User: The only histidine in archaeal large ribosomal subunit protein eL18 sits in a loop at the site that a 69-residue minibinder is modelled to cover.

Target: MKPTGPTNIRLVRMIRNLEIASRVNDAPIWKAVAEKLRRQTRRRIEVNLWKIEKYSDGVAAVVVPGKVLGEGEITKPVIVAAAGFTRSAKRKIEEAGGKAILLDDYAKINPKGSHTRIVG

Starting binder: SKEELKFFEDMLKKAKKLVKKEPKNEDALLLKFFTEILIDSFKKGRATPKSIQWMKRIMAKILNSYLKQ

This is the structural model for those sequences.
């Protein structure tokens, strides 16, 4: 995991919050996302917008167990939940009318993860 | 247009009532959150005809899911 410091602390807390959300809400999606985030101590998941655009049809939201990068475009107001976003990715998501949100914050809004797809 | 914004504002009122009635219902919570995002996008001038159509389709999907419960 890079970088170190507050991002590492936030990631540890996020993983814990997702594991709690999975158990409390009987929602395996959050455990799956937490496991993918935990594996990133070896390999970082990074997903560009073009991939999110490709796999977001038919769902209200996409969850990325990693960082969202700004290459490509988003043409629809999809909710994108991730561990982090580049400045350009967040800007493009919001300019399309969507929402860039952290994974554990999104899990509070949609506890069982209905109408949501994992990308990454 | 103003008629489209009014439609979404009416939908938000409906979603808020559903959340008040069933505060742990995930479809009601998601419908409220999704509608709030669309209204914000509309007010900021970021809503396009395509994006509005897409949002309406997803909103209908969520609402139908709620009604089947």
């Amino acid at each position: 995991m890079k970088p170190t410091g507050p991002t590492n602390i936030r990631l540890v807390r996020m993983i814990r919050n997702l594991e709690i959300a999975s158990r409390v809400n009987d929602a395996p999606i959050w455990k799956a996302v937490a496991e993918k985030l935990r594996r990133q101590t070896r390999r970082r998941i990074e997903v560009n917008l073009w991939k999110i655009e490709k796999y977001s049809d038919g769902v209200a939201a996409v969850v990325v167990p990693g960082k969202v990068l700004g290459e490509g475009e988003i043409t629809k107001p999809v909710i994108v939940a991730a561990a982090g976003f580049t400045r350009s990715a967040k800007r493009k998501i919001e300019e399309a009318g969507g929402k860039a949100i952290l994974l554990d914050d999104y899990a509070k809004i949609n506890p069982k993860g209905s109408h949501t797809r994992i990308v990454g | 247009s103003k008629e489209e914004l009014k439609f979404f504002e009416d939908m938000l009122k409906k979603a808020k009532k559903l959340v008040k009635k069933e505060p742990k219902n995930e479809d009601a919570l998601l419908l409220k959150f999704f509608t709030e995002i669309l209204i914000d996008s509309f007010k900021k001038g970021r809503a396009t005809p395509k994006s509005i159509q897409w949002m309406k389709r997803i909103m209908a999907k969520i609402l139908n899911s709620y009604l089947k419960q």

How do they meet?

Reply: Binder helices 2 and 3 lie across the target's strand residue Ile79 and nearby loops, including the one bearing that histidine, His115. Every complex here is a computed model, and every outcome a prediction rather than a measurement. Each round tests a replacement against the incumbent, the best design so far.

User: Binder Leu29, in helix 2, grazes target Ile109. Is Leu29 to Glu neutral for predicted binding?

Reply: Yes, neutral. Glutamate grazes the same residue, so neither side chain seems to contribute much.

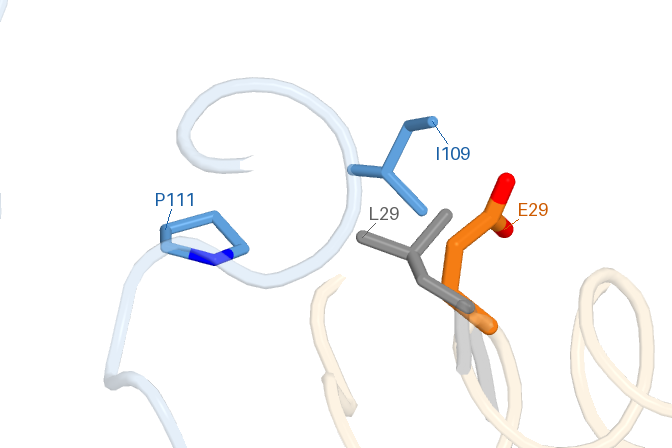
Leu29 to Glu, with the old side chain gray, the new one orange, and target Ile109 and Pro111 blue. Each close-up shows one of several predicted models, with close polar atoms joined by dashes; some don't hold up in repeat predictions, and the text doesn't count them.

User: Binder Ser41, in helix 2, rests against target Gly97. Is the Ser41 to Gln variant predicted to bind more strongly than the incumbent?

Reply: No, more weakly. Glutamine still meets Gly97, but binder Ile37 loses target Gly98 and binder Arg46 loses target Glu94. The longer side chain may displace its neighbours, outweighing a new hydrogen bond from binder Asp27 to target His115.

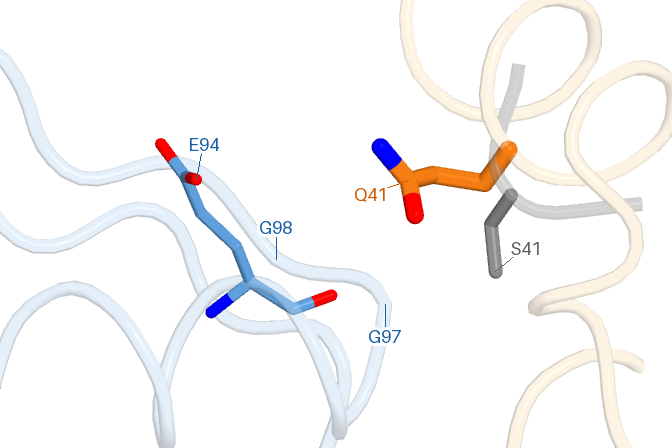
Ser41 to Gln beside target Glu94, Gly97 and Gly98.

User: Binder Ile58, in helix 3, covers target Gly58, Val59 and Ala60. Summarise the predicted consequence of Ile58 to Leu.

Reply: Reduced binding. Leucine reaches only Ala60, suggesting that its different branching fits this loop less well.

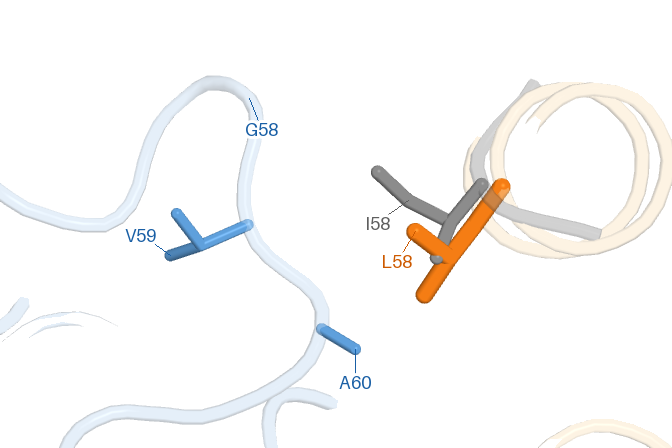
Ile58 to Leu beside target Gly58, Val59 and Ala60.

User: Is Ile58 to Trp, against those same residues, expected to be neutral?

Reply: Yes, neutral. Tryptophan covers all three and reaches target His115. Losses elsewhere, including binder Lys61's hydrogen bond to the target Gly58 backbone, may offset the gains. Isoleucine stays.

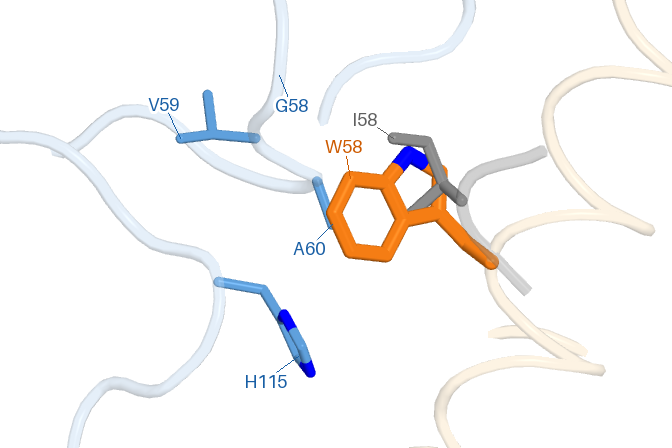
Ile58 to Trp with target Gly58, Val59, Ala60 and His115.

User: Back at the contact with target Gly97, is the Ser41 to Asn variant a stronger binder in the models?

Reply: No, equivalent. Asparagine hydrogen-bonds to the Gly97 backbone, but binder Ile37 and Arg46 lose some packing, which may cancel the benefit.

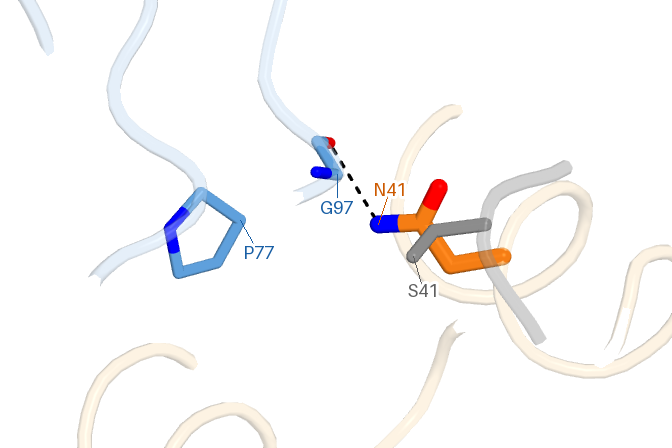
Ser41 to Asn near target Pro77 and Gly97.

User: Summarise the computed effect of Ile58 to Tyr, where isoleucine covers target Gly58 through Ala60.

Reply: Reduced binding. Tyrosine keeps that packing and hydrogen-bonds to the backbone of target Gly58 and Val59, while binder Lys61 loses its bond. Tryptophan also loses that bond without a net penalty, so the contacts don't fully explain the drop.

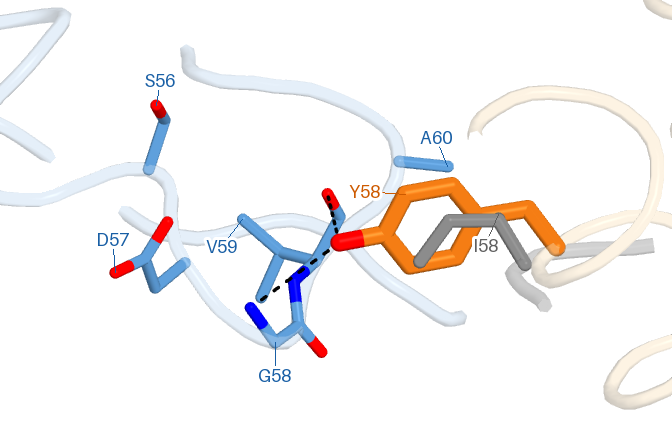
Ile58 to Tyr along target Ser56 through Ala60.

User: Binder Ile62, in helix 3, leans on target His115. Is Ile62 to Gln neutral as far as predicted binding goes?

Reply: No, it's detrimental. Glutamine hydrogen-bonds to His115, but binder Leu30, Ile37 and Ile58 each lose some packing. Nonpolar contact with the histidine ring probably seats the helices better.

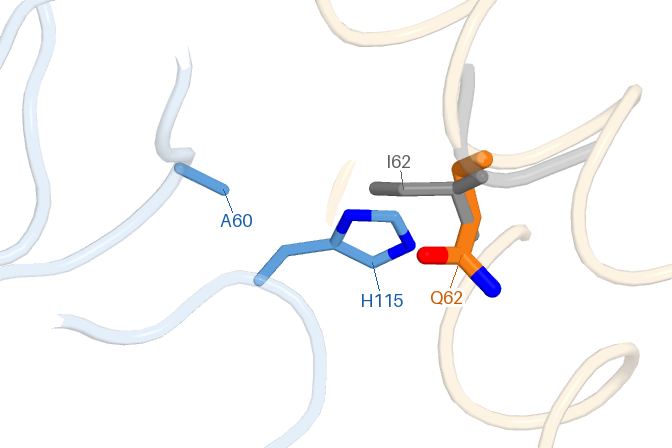
Ile62 to Gln beside target Ala60 and His115.

User: Binder Ile37, in helix 2, touches target Ile79, Gly98 and Lys99. Is the Ile37 to Thr variant expected to bind more strongly?

Reply: No, about equally. The smaller threonine keeps only Gly98, but binder Phe33 picks up target Lys99, perhaps compensating.

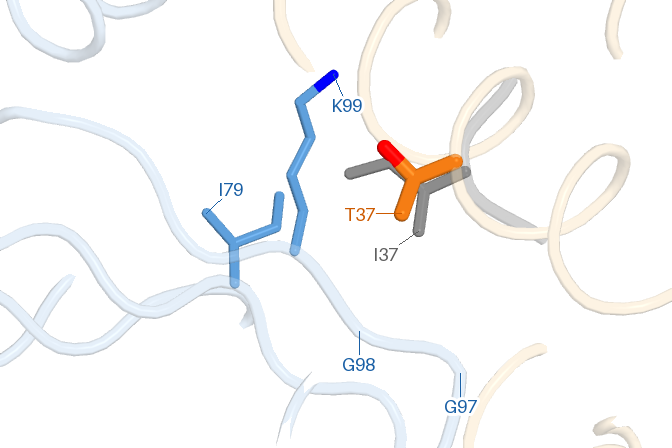
Ile37 to Thr with target Ile79, Gly97, Gly98 and Lys99.

User: Binder Met11, in helix 1, has no lasting contact with the target. Summarise the prediction for Met11 to Phe.

Reply: Unaltered binding. Phenylalanine also stays clear of the target, which likely explains the result.

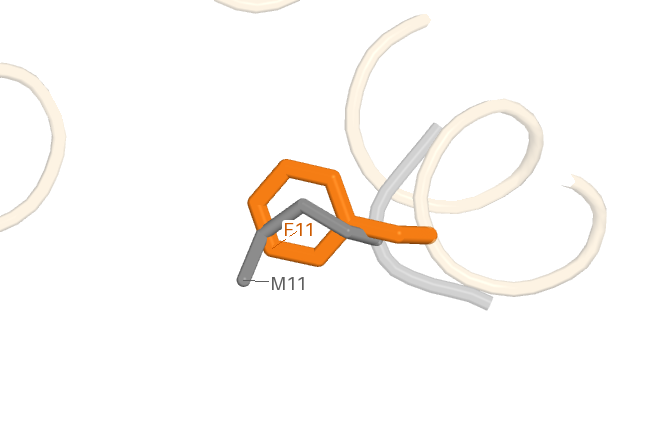
Met11 to Phe, with no target residue close enough to draw.

User: Binder Glu26, in helix 2, lies against target Lys112. Is Glu26 to Ile a neutral replacement in the models?

Reply: No, it's detrimental. Isoleucine meets target Pro111 instead, and binder Leu30 loses target His115. A branched, nonpolar side chain may suit this loop's polar groups poorly.

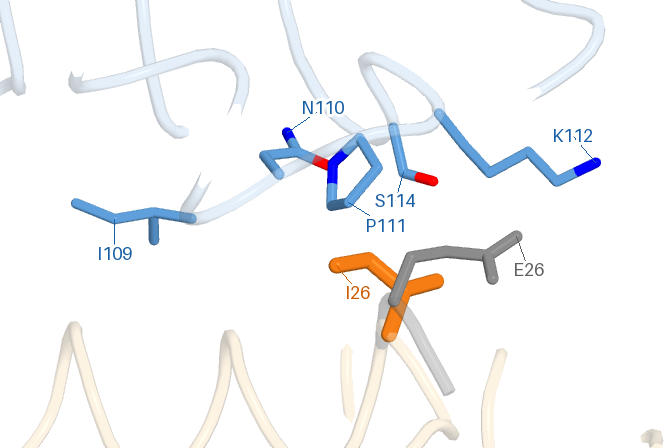
Glu26 to Ile near target Asn110, Pro111 and Lys112.

User: At that same contact with target Lys112, is the Glu26 to Ser variant predicted to be a stronger binder?

Reply: Yes, far stronger, and it becomes the incumbent. Serine stays against Lys112 and hydrogen-bonds to its backbone and to target Asn110. Binder Leu29 now meets target Pro111, and binder Ser65 hydrogen-bonds to target His115. A short polar side chain probably lets the binder settle closer.

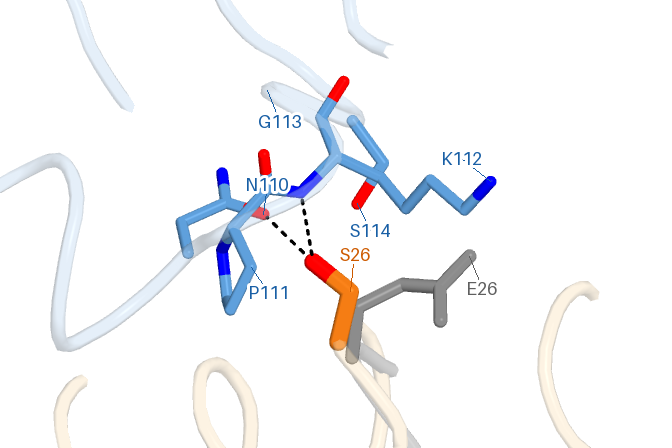
Glu26 to Ser along target Asn110 through Ser114.

User: Binder Lys68, in helix 3, has no consistent target partner. Summarise the expected consequence of Lys68 to Ala.

Reply: Unaltered binding. Alanine finds no partner either, so the charge seems unimportant to the interface. Lysine stays.

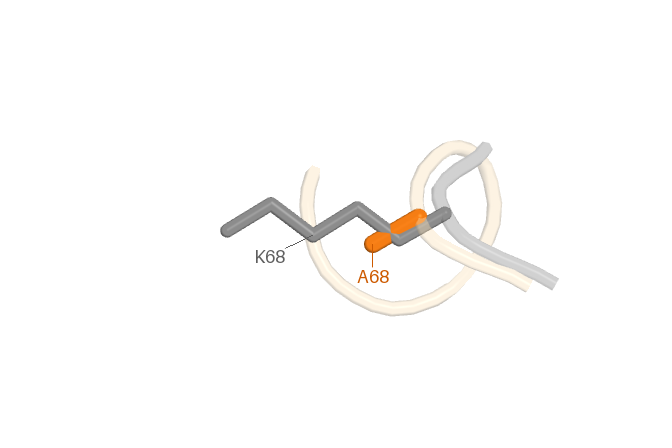
Lys68 to Ala, with no target residue in drawing range.

User: Binder Ala47, in the loop between helices 2 and 3, doesn't reliably touch the target. Is Ala47 to Leu neutral for computed binding?

Reply: No, it's beneficial, and it joins Ser26 in the incumbent. Leucine reaches target Pro77, and binder Ser41 gains a hydrogen bond to the target Gly97 backbone. Covering the nonpolar proline ring plausibly helps anchor the binder's loop.

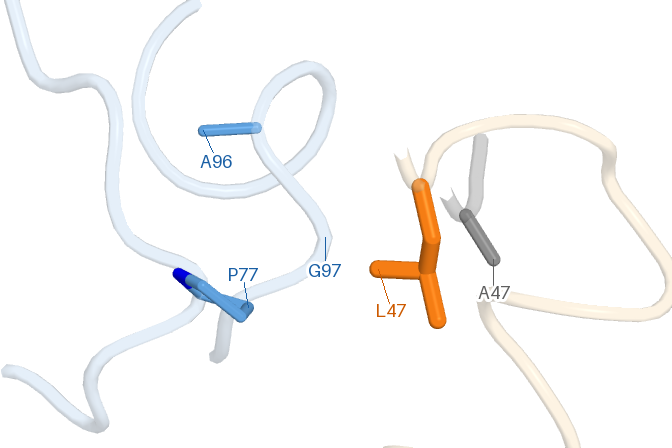
Ala47 to Leu beside target Pro77, Ala96 and Gly97.

User: Binder Glu4, in helix 1, sits away from the interface. Is the Glu4 to Asp variant modelled as stronger than the incumbent?

Reply: No, equivalent. Aspartate keeps the charge and is also out of reach, so presumably little changes for the target.

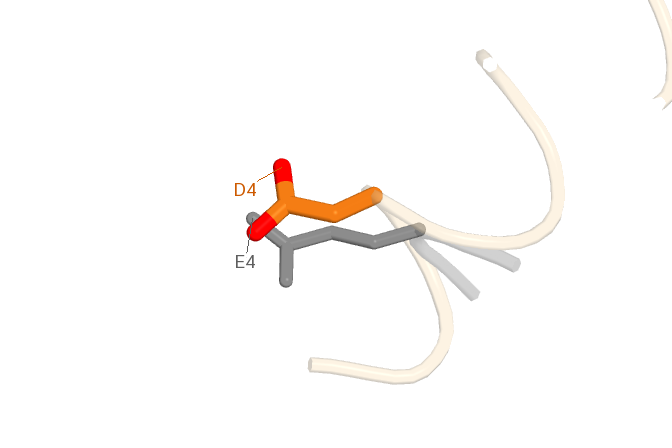
Glu4 to Asp, with no target residue near enough to show.

User: Binder Met55, in helix 3, presses on target Pro77. Summarise the predicted consequence of Met55 to Ala.

Reply: Enhanced binding, and the replacement is carried forward. Alanine only brushes Pro77 and binder Ser51 leaves it, but binder Leu38 now meets the ring, while binder Trp54 hydrogen-bonds to target Asp57. Removing bulk may let these neighbours fit better.

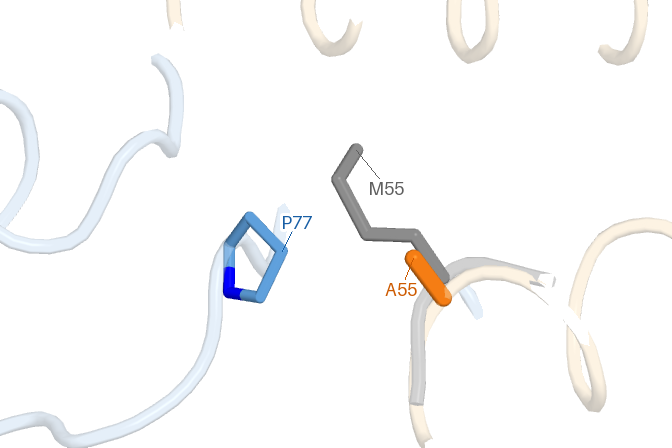
Met55 to Ala beside target Pro77.

User: Binder Ser41 now both touches target Gly97 and hydrogen-bonds to its backbone. Is Ser41 to Leu expected to be neutral?

Reply: No, it's severely detrimental. Leucine touches Gly97, but its side chain cannot form the bond. Binder Ile37 loses target Ile79 and Gly98, and binder Arg46 loses target Glu94. Taken with glutamine and asparagine, this suggests a tight spot suited to short polar side chains.

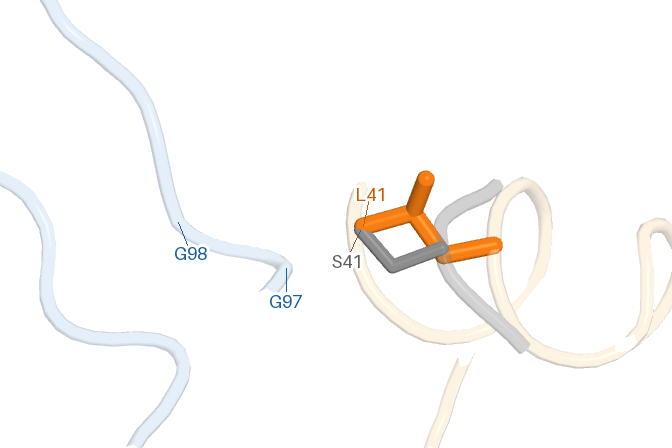
Ser41 to Leu beside target Gly97 and Gly98.

User: Which design ranks highest overall?

Reply: The one combining Glu26 to Ser, Ala47 to Leu and Met55 to Ala. Its predicted binding is far better than the starting binder's, and its interface is modelled with confidence.

Final binder: SKEELKFFEDMLKKAKKLVKKEPKNSDALLLKFFTEILIDSFKKGRLTPKSIQWAKRIMAKILNSYLKQ

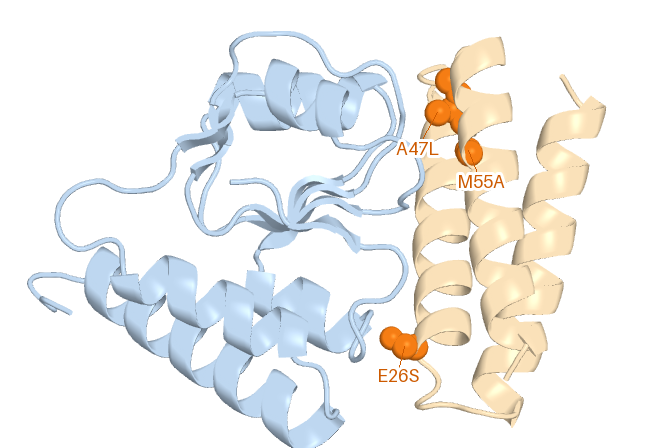
The whole final complex, with the target pale blue, the binder pale orange, and side chains that differ from the start as orange spheres.

User: What does this target want from a binder?

Reply: The predictions favor a nonpolar centre edged with hydrogen bonds. Binder Phe33, Phe34 and Ile37 cover target Ile79, though the phenylalanines are untested and threonine is tolerated at 37. Binder Leu30 and Ile62 lie against target His115, and binder position 58 does best with isoleucine or tryptophan spanning target Gly58 through Ala60. Around target Pro77, the models favor leucine's reach at binder position 47 and alanine's small size at 55, alongside binder Leu38 and Trp54.

At the edges, they favor short polar side chains that can bond to the target's backbone: serine at binder position 26, and serine or asparagine at 41. The binder replacements to avoid, on these predictions, are isoleucine at 26, leucine or tyrosine at 58, glutamine at 62, and glutamine or especially leucine at 41.